Engineer: The target is a type VII secretion protein from Streptococcus, possibly a single domain of it: MGMGVTADLDMLVQAAKETKKVQERLAIQGALSAKQGDWESQSFDLQSRLETKASELQTLAQGTIASELADCFTGQAADSAVAYLAEWPQADFSSLIRA

The starting design is a minibinder of 78 residues: LEETLKKLEKMLEEVEVQRKMLNSAEKFVKESKEMSKKQKKKTLKDIKKAQKVLKEYENLLKELKSIVEEFKELVDHH

Predicted structure:
């Protein structure tokens, strides 16, 4: 009789402990989820700003500086710099967030 | 995340190449005997603007890399 009641109380104590462990694990998962959301938001903002700067660079290098130099430099061996400016590489940010 | 860090590091390496090319273009313009003073002033202004934008671009890449490294450390825990 007493052992049956004692066994029931032990089971209730174990269930309470397991419930508390689950609650603690959920709180940790929620905090990690929130940090991941912050990271994704910051990353998107930075990528947008990076794309803007990359576009400005491409316009300046290809659309302005390369043309200005080409008008003024004839007959010189094409310097690596002038050739590079004329074909300024495009940055590809679309794959940065893909795992 | 590892792939993202590799791409960011490659982009930062390319920034160094881009900086060297802008610096070389600046040197050629300053040393040019074929450009008028007006042409030099305009082209140098555009080159300096590109150098400034490149620096801002570099800073943004470093900031993004730092954020990705921080998150990778949290996830890995290794």
């Amino acid at each position: 009789m007493g052992m049956g009641v004692t066994a029931d109380l032990d089971m209730l104590v174990q269930a309470a402990k397991e419930t508390k462990k689950v609650q603690e694990r959920l709180a940790i998962q929620g905090a990690l989820s929130a940090k991941q959301g912050d990271w994704e938001s910051q990353s998107f903002d930075l990528q947008s700003r990076l794309e803007t700067k990359a576009s400005e660079l491409q316009t300046l290098a290809q659309g302005t500086i390369a043309s200005e130099l080409a008008d003024c430099f004839t007959g010189q061996a094409a310097d690596s710099a002038v050739a590079y400016l004329a074909e300024w590489p495009q940055a590809d940010f679309s794959s940065l967030i893909r795992a | 995340l590892e792939e993202t860090l590799k791409k960011l590091e490659k982009m930062l390496e390319e920034v160094e190449v881009q900086r060297k090319m802008l610096n070389s273009a600046e040197k050629f313009v300053k040393e040019s005997k074929e450009m008028s003073k007006k042409q030099k002033k305009k082209t140098l202004k555009d080159i300096k603007k590109a150098q400034k934008v490149l620096k801002e671009y570099e800073n943004l890449l470093k900031e993004l890399k730092s954020i990705v490294e921080e998150f990778k450390e949290l996830v890995d825990h290794h």

Where does it sit?

Analyst: Its second helix follows a helical stretch of the target, past Trp39, Leu46, Leu50, Leu57 and Glu68. Its first helix meets target Tyr84 and a loop carrying Trp88, Phe93 and Leu96. All structures here are predicted, and each effect comes from comparing computed interface scores, with nothing measured. Each mutant is judged against the parent, the best design so far.

Engineer: What does glutamate 14 to aspartate do?

Analyst: It is predicted to strengthen binding, and this mutant becomes the parent. In the first helix, the glutamate only grazes target Tyr84, whereas the aspartate rests against target Pro89. Binder Val17 also reaches that proline, and binder Gln18 hydrogen-bonds to its backbone. The shorter side chain may let the helix settle against the loop.

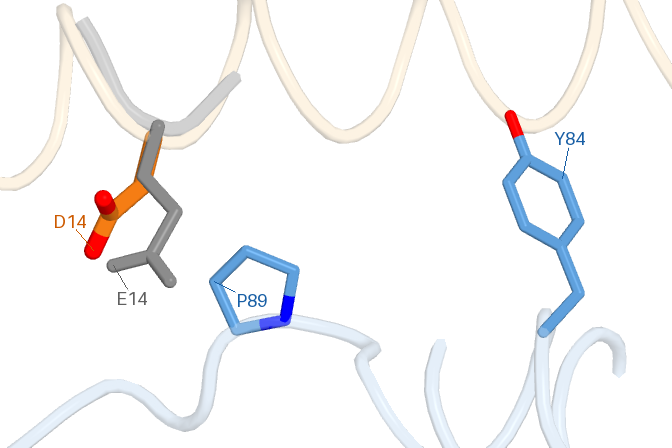
Glutamate 14 to aspartate, with the old side chain gray, the new one orange, and target Tyr84 and Pro89 blue. Dashes in these pictures mark polar contacts in a single prediction; the text goes by what most predictions agree on, which may be fewer bonds.

Engineer: And methionine 11 to phenylalanine?

Analyst: The score is essentially unchanged, so the parent stays. The ring keeps the methionine's contacts with target Phe93 and Leu96 and adds Ala91. Either hydrophobic side chain seems to suit this part of the loop.

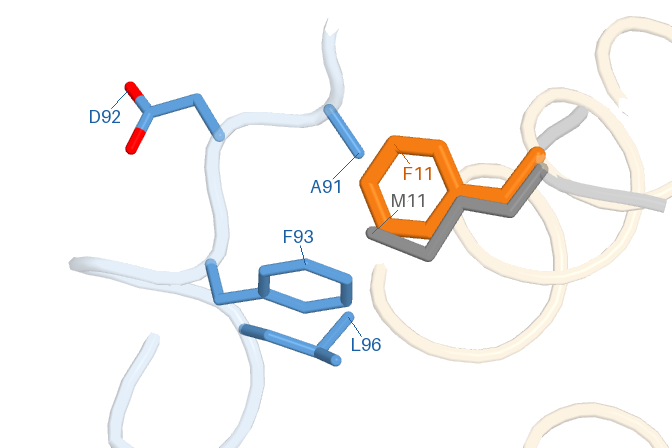
Methionine 11 to phenylalanine, beside target Ala91, Phe93 and Leu96.

Engineer: What about methionine 11 to leucine, glutamine 18 to methionine and valine 53 to isoleucine?

Analyst: The calculation has no preference between this mutant and the parent. Binder Leu11 trades target Leu96 for Ala91. Binder Met18 still lies against target Trp88 and Pro89 but gives up the backbone hydrogen bond. In the second helix, Ile53 keeps target Lys53 and Leu57 while losing Glu56.

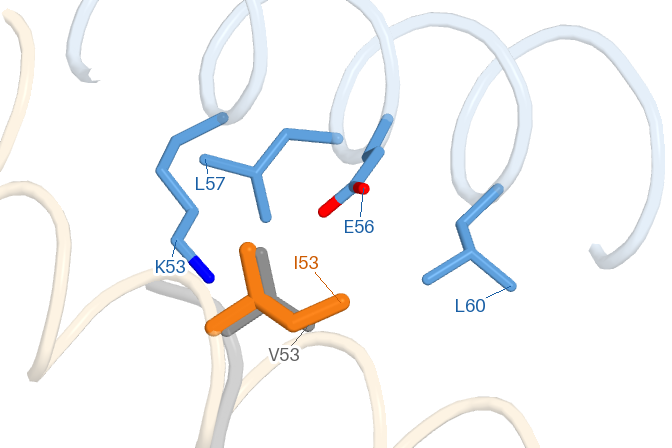
Valine 53 to isoleucine, with target Lys53, Glu56, Leu57 and Leu60.

Engineer: How does leucine 74 to valine fare?

Analyst: Affinity is expected to stay about the same. Near the end of the second helix, the smaller side chain meets target Lys35 in place of Leu32, and binder Met11 loses target Leu96.

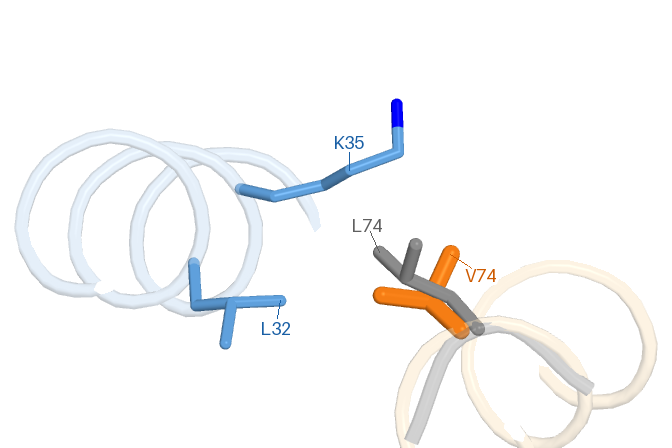
Leucine 74 to valine, near target Leu32 and Lys35.

Engineer: And aspartate 14 to alanine?

Analyst: It is level with the parent by the score, so the aspartate stays. Alanine still touches target Pro89, which suggests that a short side chain matters more here than a charge. Elsewhere, binder Lys7 gains a salt bridge to target Asp92, and binder Met11 loses target Leu96.

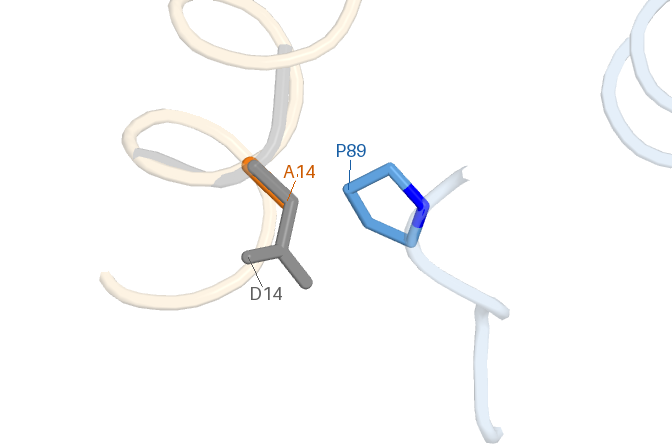
Aspartate 14 to alanine, next to target Pro89.

Engineer: What comes of glutamine 18 to methionine, lysine 49 to glutamate and leucine 64 to lysine?

Analyst: Together they are predicted to weaken binding. Binder Met18 again loses its hydrogen bond, and binder Glu49 keeps the contact with target Leu60. Binder Leu64 sits against target Ser43, Leu46 and Ile97. Its replacement hydrogen-bonds to target Ser43 and Gln47 but brings a charge among Leu46, Leu50 and Leu96. Partly burying that charge may be the cost, though no mutant tests it alone.

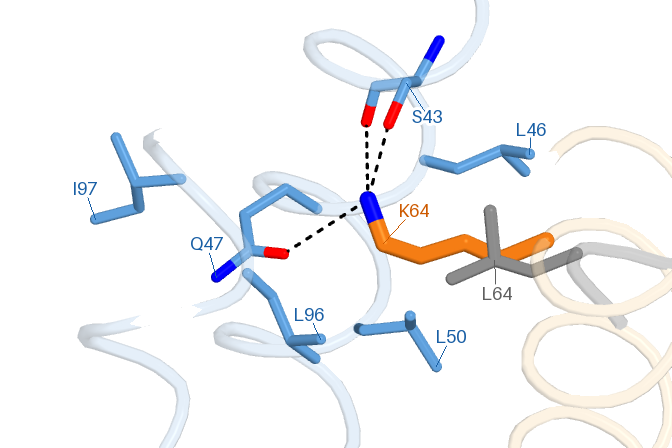
Leucine 64 to lysine, among target Ser43, Leu46, Gln47, Leu50 and Leu96.

Engineer: What about threonine 43 to isoleucine?

Analyst: No real change in binding is predicted. In the second helix, the threonine's hydrogen bond to target Glu68 gives way to packing against Glu68 and Leu69, apparently an even exchange.

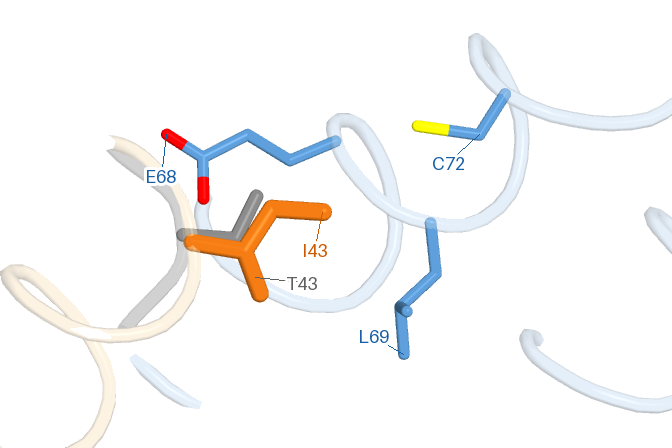
Threonine 43 to isoleucine, with target Glu68, Leu69 and Cys72.

Engineer: And methionine 21 to glutamine with valine 53 to lysine?

Analyst: That mutant is far inferior by the score. It cannot be placed reliably on the target, so its contacts are unknown. In the parent, Met21 nestles among target Tyr84, Leu85, Glu87 and Trp88, and Val53 lies against target Lys53, Glu56 and Leu57. Making a hydrophobic contact polar on each helix plausibly undermines both, but the effects cannot be separated.

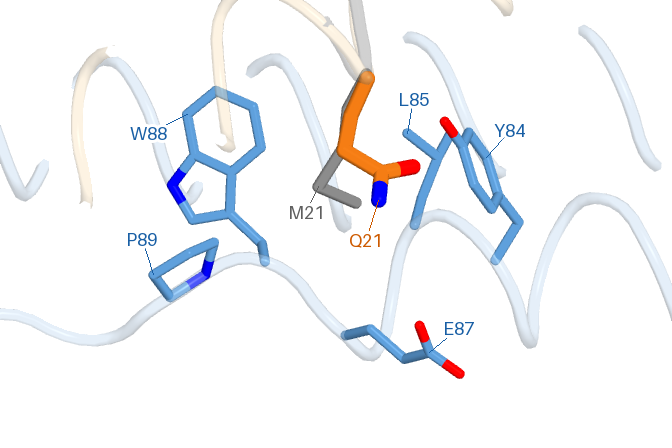
Methionine 21 to glutamine, overlaid on the parent's pose, with target Tyr84, Leu85, Glu87 and Trp88.

Engineer: How about leucine 8 to phenylalanine, serine 24 to leucine and phenylalanine 28 to isoleucine?

Analyst: The calculation disfavors these first-helix mutations. Binder Phe8 keeps target Leu96, but Leu24 loses the serine's contact with target Tyr84 and only brushes Ala81. Binder Ile28 holds target Phe73 while exchanging Leu69 for Ala78. Binder Thr4 and Lys7 also lose hydrogen bonds to the target loop's backbone, so the helix may sit less well overall.

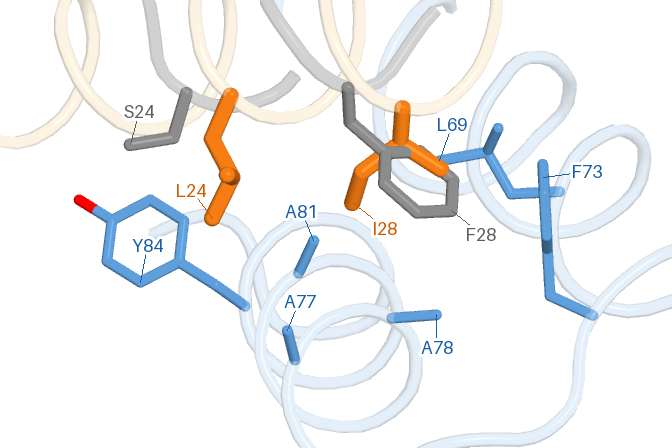
Phenylalanine 28 to isoleucine and serine 24 to leucine, with target Leu69, Phe73, Ala78, Ala81 and Tyr84.

Engineer: What do lysine 49 to leucine and leucine 60 to isoleucine do?

Analyst: They leave the expected affinity about where it is. Binder Leu49 touches target Leu60 just as the lysine does. Binder Ile60 keeps target Arg49 and Leu50 and adds Leu46, without evident benefit.

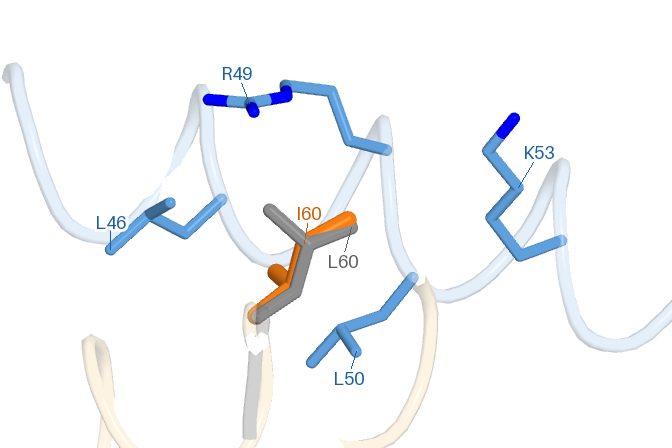
Leucine 60 to isoleucine, beside target Leu46, Arg49 and Leu50.

Engineer: And tyrosine 57 to leucine with valine 68 to leucine?

Analyst: This pair is expected to reduce affinity. Midway along the second helix, the tyrosine spans target Leu50, Lys53, Ala54 and Leu57, while leucine reaches only Leu50 and Lys53. Binder residue 68 shifts from a faint contact with target Trp39 to a faint one with Ser43. Losing the ring's broad surface is a plausible cause, although it is not isolated.

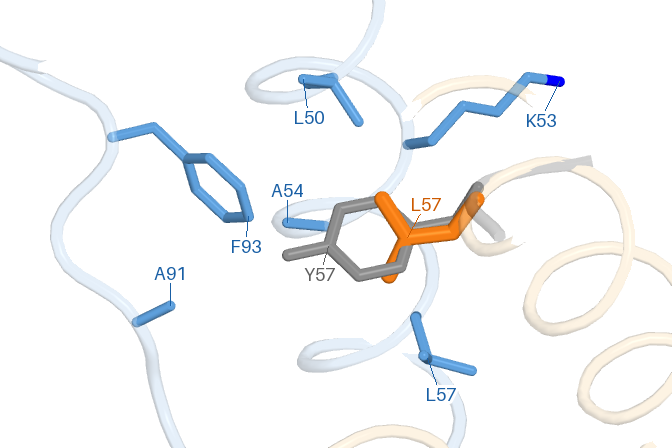
Tyrosine 57 to leucine, with target Leu50, Lys53, Ala54 and Leu57.

Engineer: What about leucine 61 to tyrosine?

Analyst: It is inferior by the score. The tyrosine keeps target Leu50 and adds Phe93, while binder Lys7 moves its hydrogen bond from target Ser94 to Ser95. These contacts do not explain the decline; perhaps the larger, more polar ring fits poorly between the target's helix and loop.

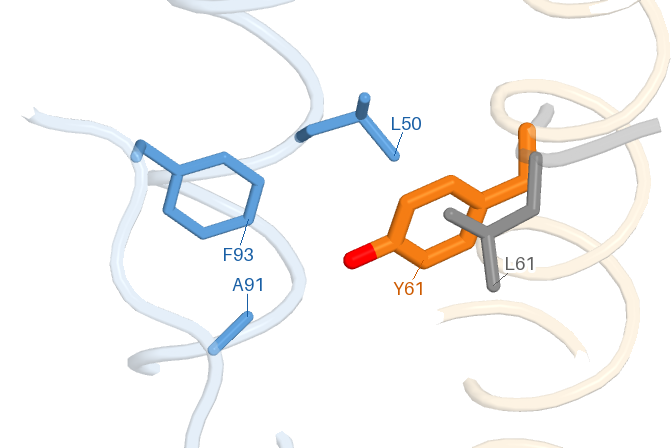
Leucine 61 to tyrosine, near target Leu50, Ala91 and Phe93.

Engineer: How do methionine 11 to phenylalanine, valine 68 to threonine and leucine 74 to valine fare together?

Analyst: They are favored by the calculation, and all three pass into the new parent. Threonine is about the size of valine, but its hydroxyl hydrogen-bonds to target Trp39, which the valine hardly reaches. Binder Phe11 covers target Ala91, Phe93 and Leu96, and binder Val74 skims target Leu32 and Lys35. The mutations at 11 and 74 are each neutral alone, which points toward the threonine, but the gain could depend on the combination.

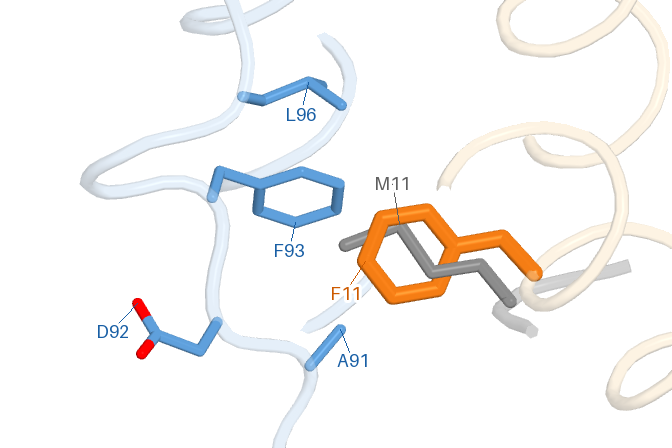
Methionine 11 to phenylalanine, with target Ala91, Asp92, Phe93 and Leu96.

Engineer: And threonine 4 to tryptophan, leucine 64 to phenylalanine and histidine 78 to tryptophan?

Analyst: Binding is predicted to weaken. Binder Phe64 adds target Leu50 and Leu96, and the terminal Trp78 adds target Ala31 and Lys35. However, Trp4 lacks the threonine's hydrogen bond to the backbone of target Leu96, and binder Leu8 loses that residue too. The bulky rings may crowd the loop.

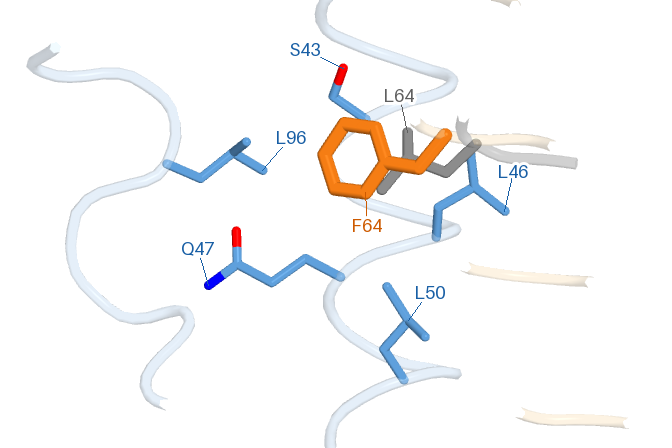
Leucine 64 to phenylalanine, among target Ser43, Leu46, Leu50 and Leu96.

Engineer: What of leucine 1 to glutamate, threonine 43 to histidine and valine 74 to tryptophan?

Analyst: The mutant roughly ties with the parent by the score. Binder Glu1 gives up the leucine's contacts with target Trp39, Arg98 and Ala99. Binder His43 keeps the hydrogen bond to target Glu68 and adds Leu69, while binder Trp74 lies across target Ala31, Leu32 and Lys35. The gains and losses may cancel.

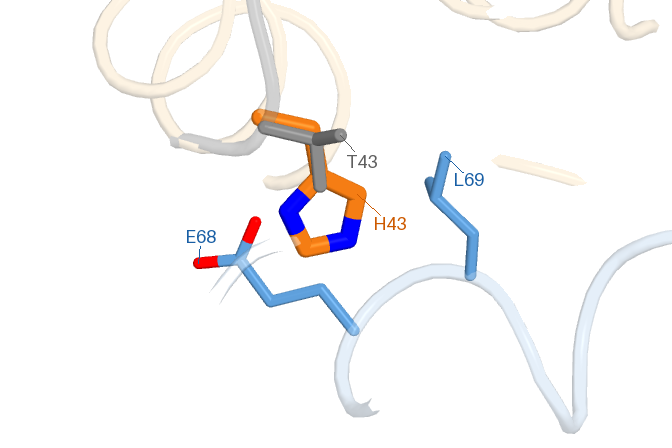
Threonine 43 to histidine, beside target Glu68 and Leu69.

Engineer: And threonine 4 to phenylalanine with glutamate 63 to leucine?

Analyst: The calculation is indifferent to them. Binder Phe4 loses the backbone hydrogen bond to target Leu96 but still touches that residue and also reaches target Trp39. Binder Leu63 meets target Leu46 as the glutamate does.

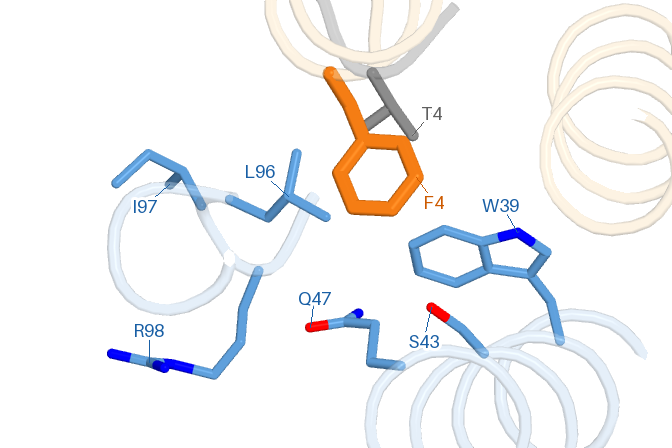
Threonine 4 to phenylalanine, with target Trp39, Leu96 and Arg98.

Engineer: What about aspartate 46 to asparagine with glutamate 56 to tryptophan?

Analyst: The pair is expected to enhance affinity, and this mutant becomes the parent. Binder Asp46 holds a negative charge close to target Glu68. Asparagine keeps the packing against target Thr64 and Ile65 and replaces that repulsion with a hydrogen bond. Binder Trp56 gives up a salt bridge to target Lys53 and scarcely touches it. The asparagine therefore looks the likelier source, though neither mutation appears alone.

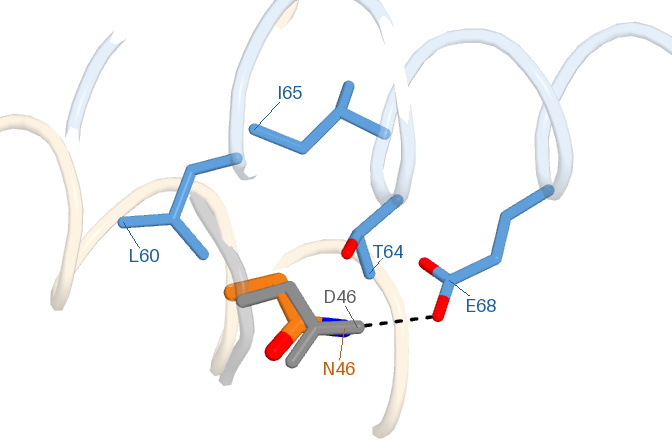
Aspartate 46 to asparagine, near target Thr64, Ile65 and Glu68.

Engineer: And lysine 49 to phenylalanine, valine 53 to lysine and threonine 68 to glutamate?

Analyst: They are predicted to weaken binding greatly. Binder Phe49 keeps target Leu60. The new lysine forms a salt bridge with target Glu56, but sits near the like charge of target Lys53 and against its Leu57 and Leu60. The new glutamate hydrogen-bonds to target Ser43 instead of Trp39. Both mutants with lysine at binder position 53 fall sharply, which suggests a poor fit there, although each carries other mutations.

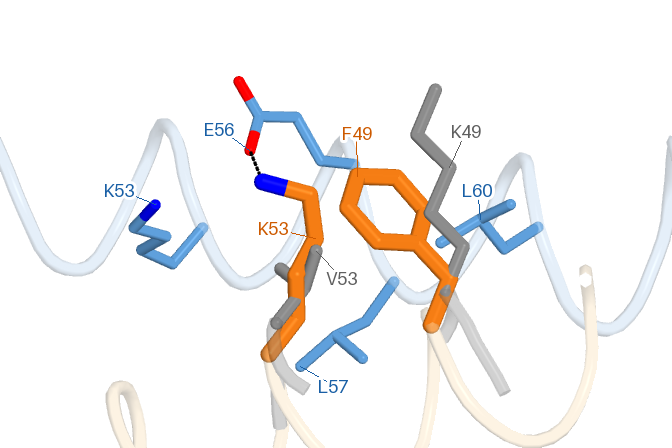
Valine 53 to lysine and lysine 49 to phenylalanine, with target Lys53, Glu56, Leu57 and Leu60.

Engineer: Which design is best overall?

Analyst: The one combining glutamate 14 to aspartate, methionine 11 to phenylalanine, valine 68 to threonine, leucine 74 to valine, aspartate 46 to asparagine and glutamate 56 to tryptophan. It is far superior to the start by the score, and its interface is predicted with confidence.

Its sequence is: LEETLKKLEKFLEDVEVQRKMLNSAEKFVKESKEMSKKQKKKTLKNIKKAQKVLKWYENLLKELKSITEEFKEVVDHH

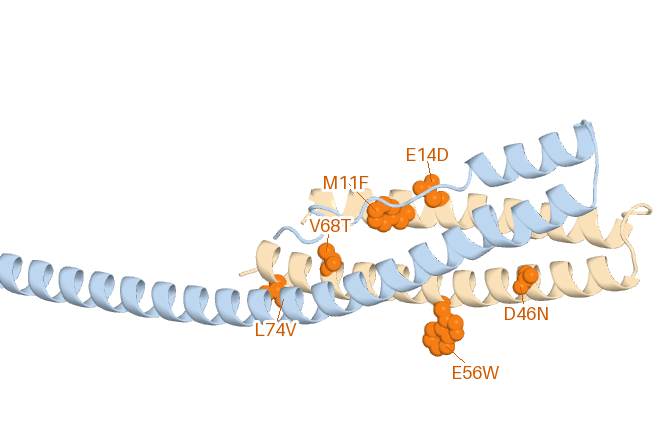
The whole final complex, with the target pale blue, the binder pale orange and side chains that differ from the start as orange spheres.

Engineer: So what does this target want from a binder?

Analyst: The predictions favor a largely hydrophobic face on both helices. On the first, binder Met21 lies against target Tyr84 and Trp88, and phenylalanine, methionine or leucine at position 11 covers target Phe93. A short residue at binder position 14 suits target Pro89. On the second, they favor valine or isoleucine at 53, tyrosine at 57, and leucines at 61 and 64, along the target's strip of leucines. Flanking these, they favor neutral hydrogen-bonding side chains: asparagine at 46 for target Glu68, and threonine at 68 for target Trp39. Binder positions 43 and 74 tolerate varied side chains.

They disfavor tyrosine at binder position 61. With less certainty, since these mutations come in groups, they also argue against lysine at 53, lysine or phenylalanine at 64, glutamine at 21, leucine at 57, and a negative charge at 46.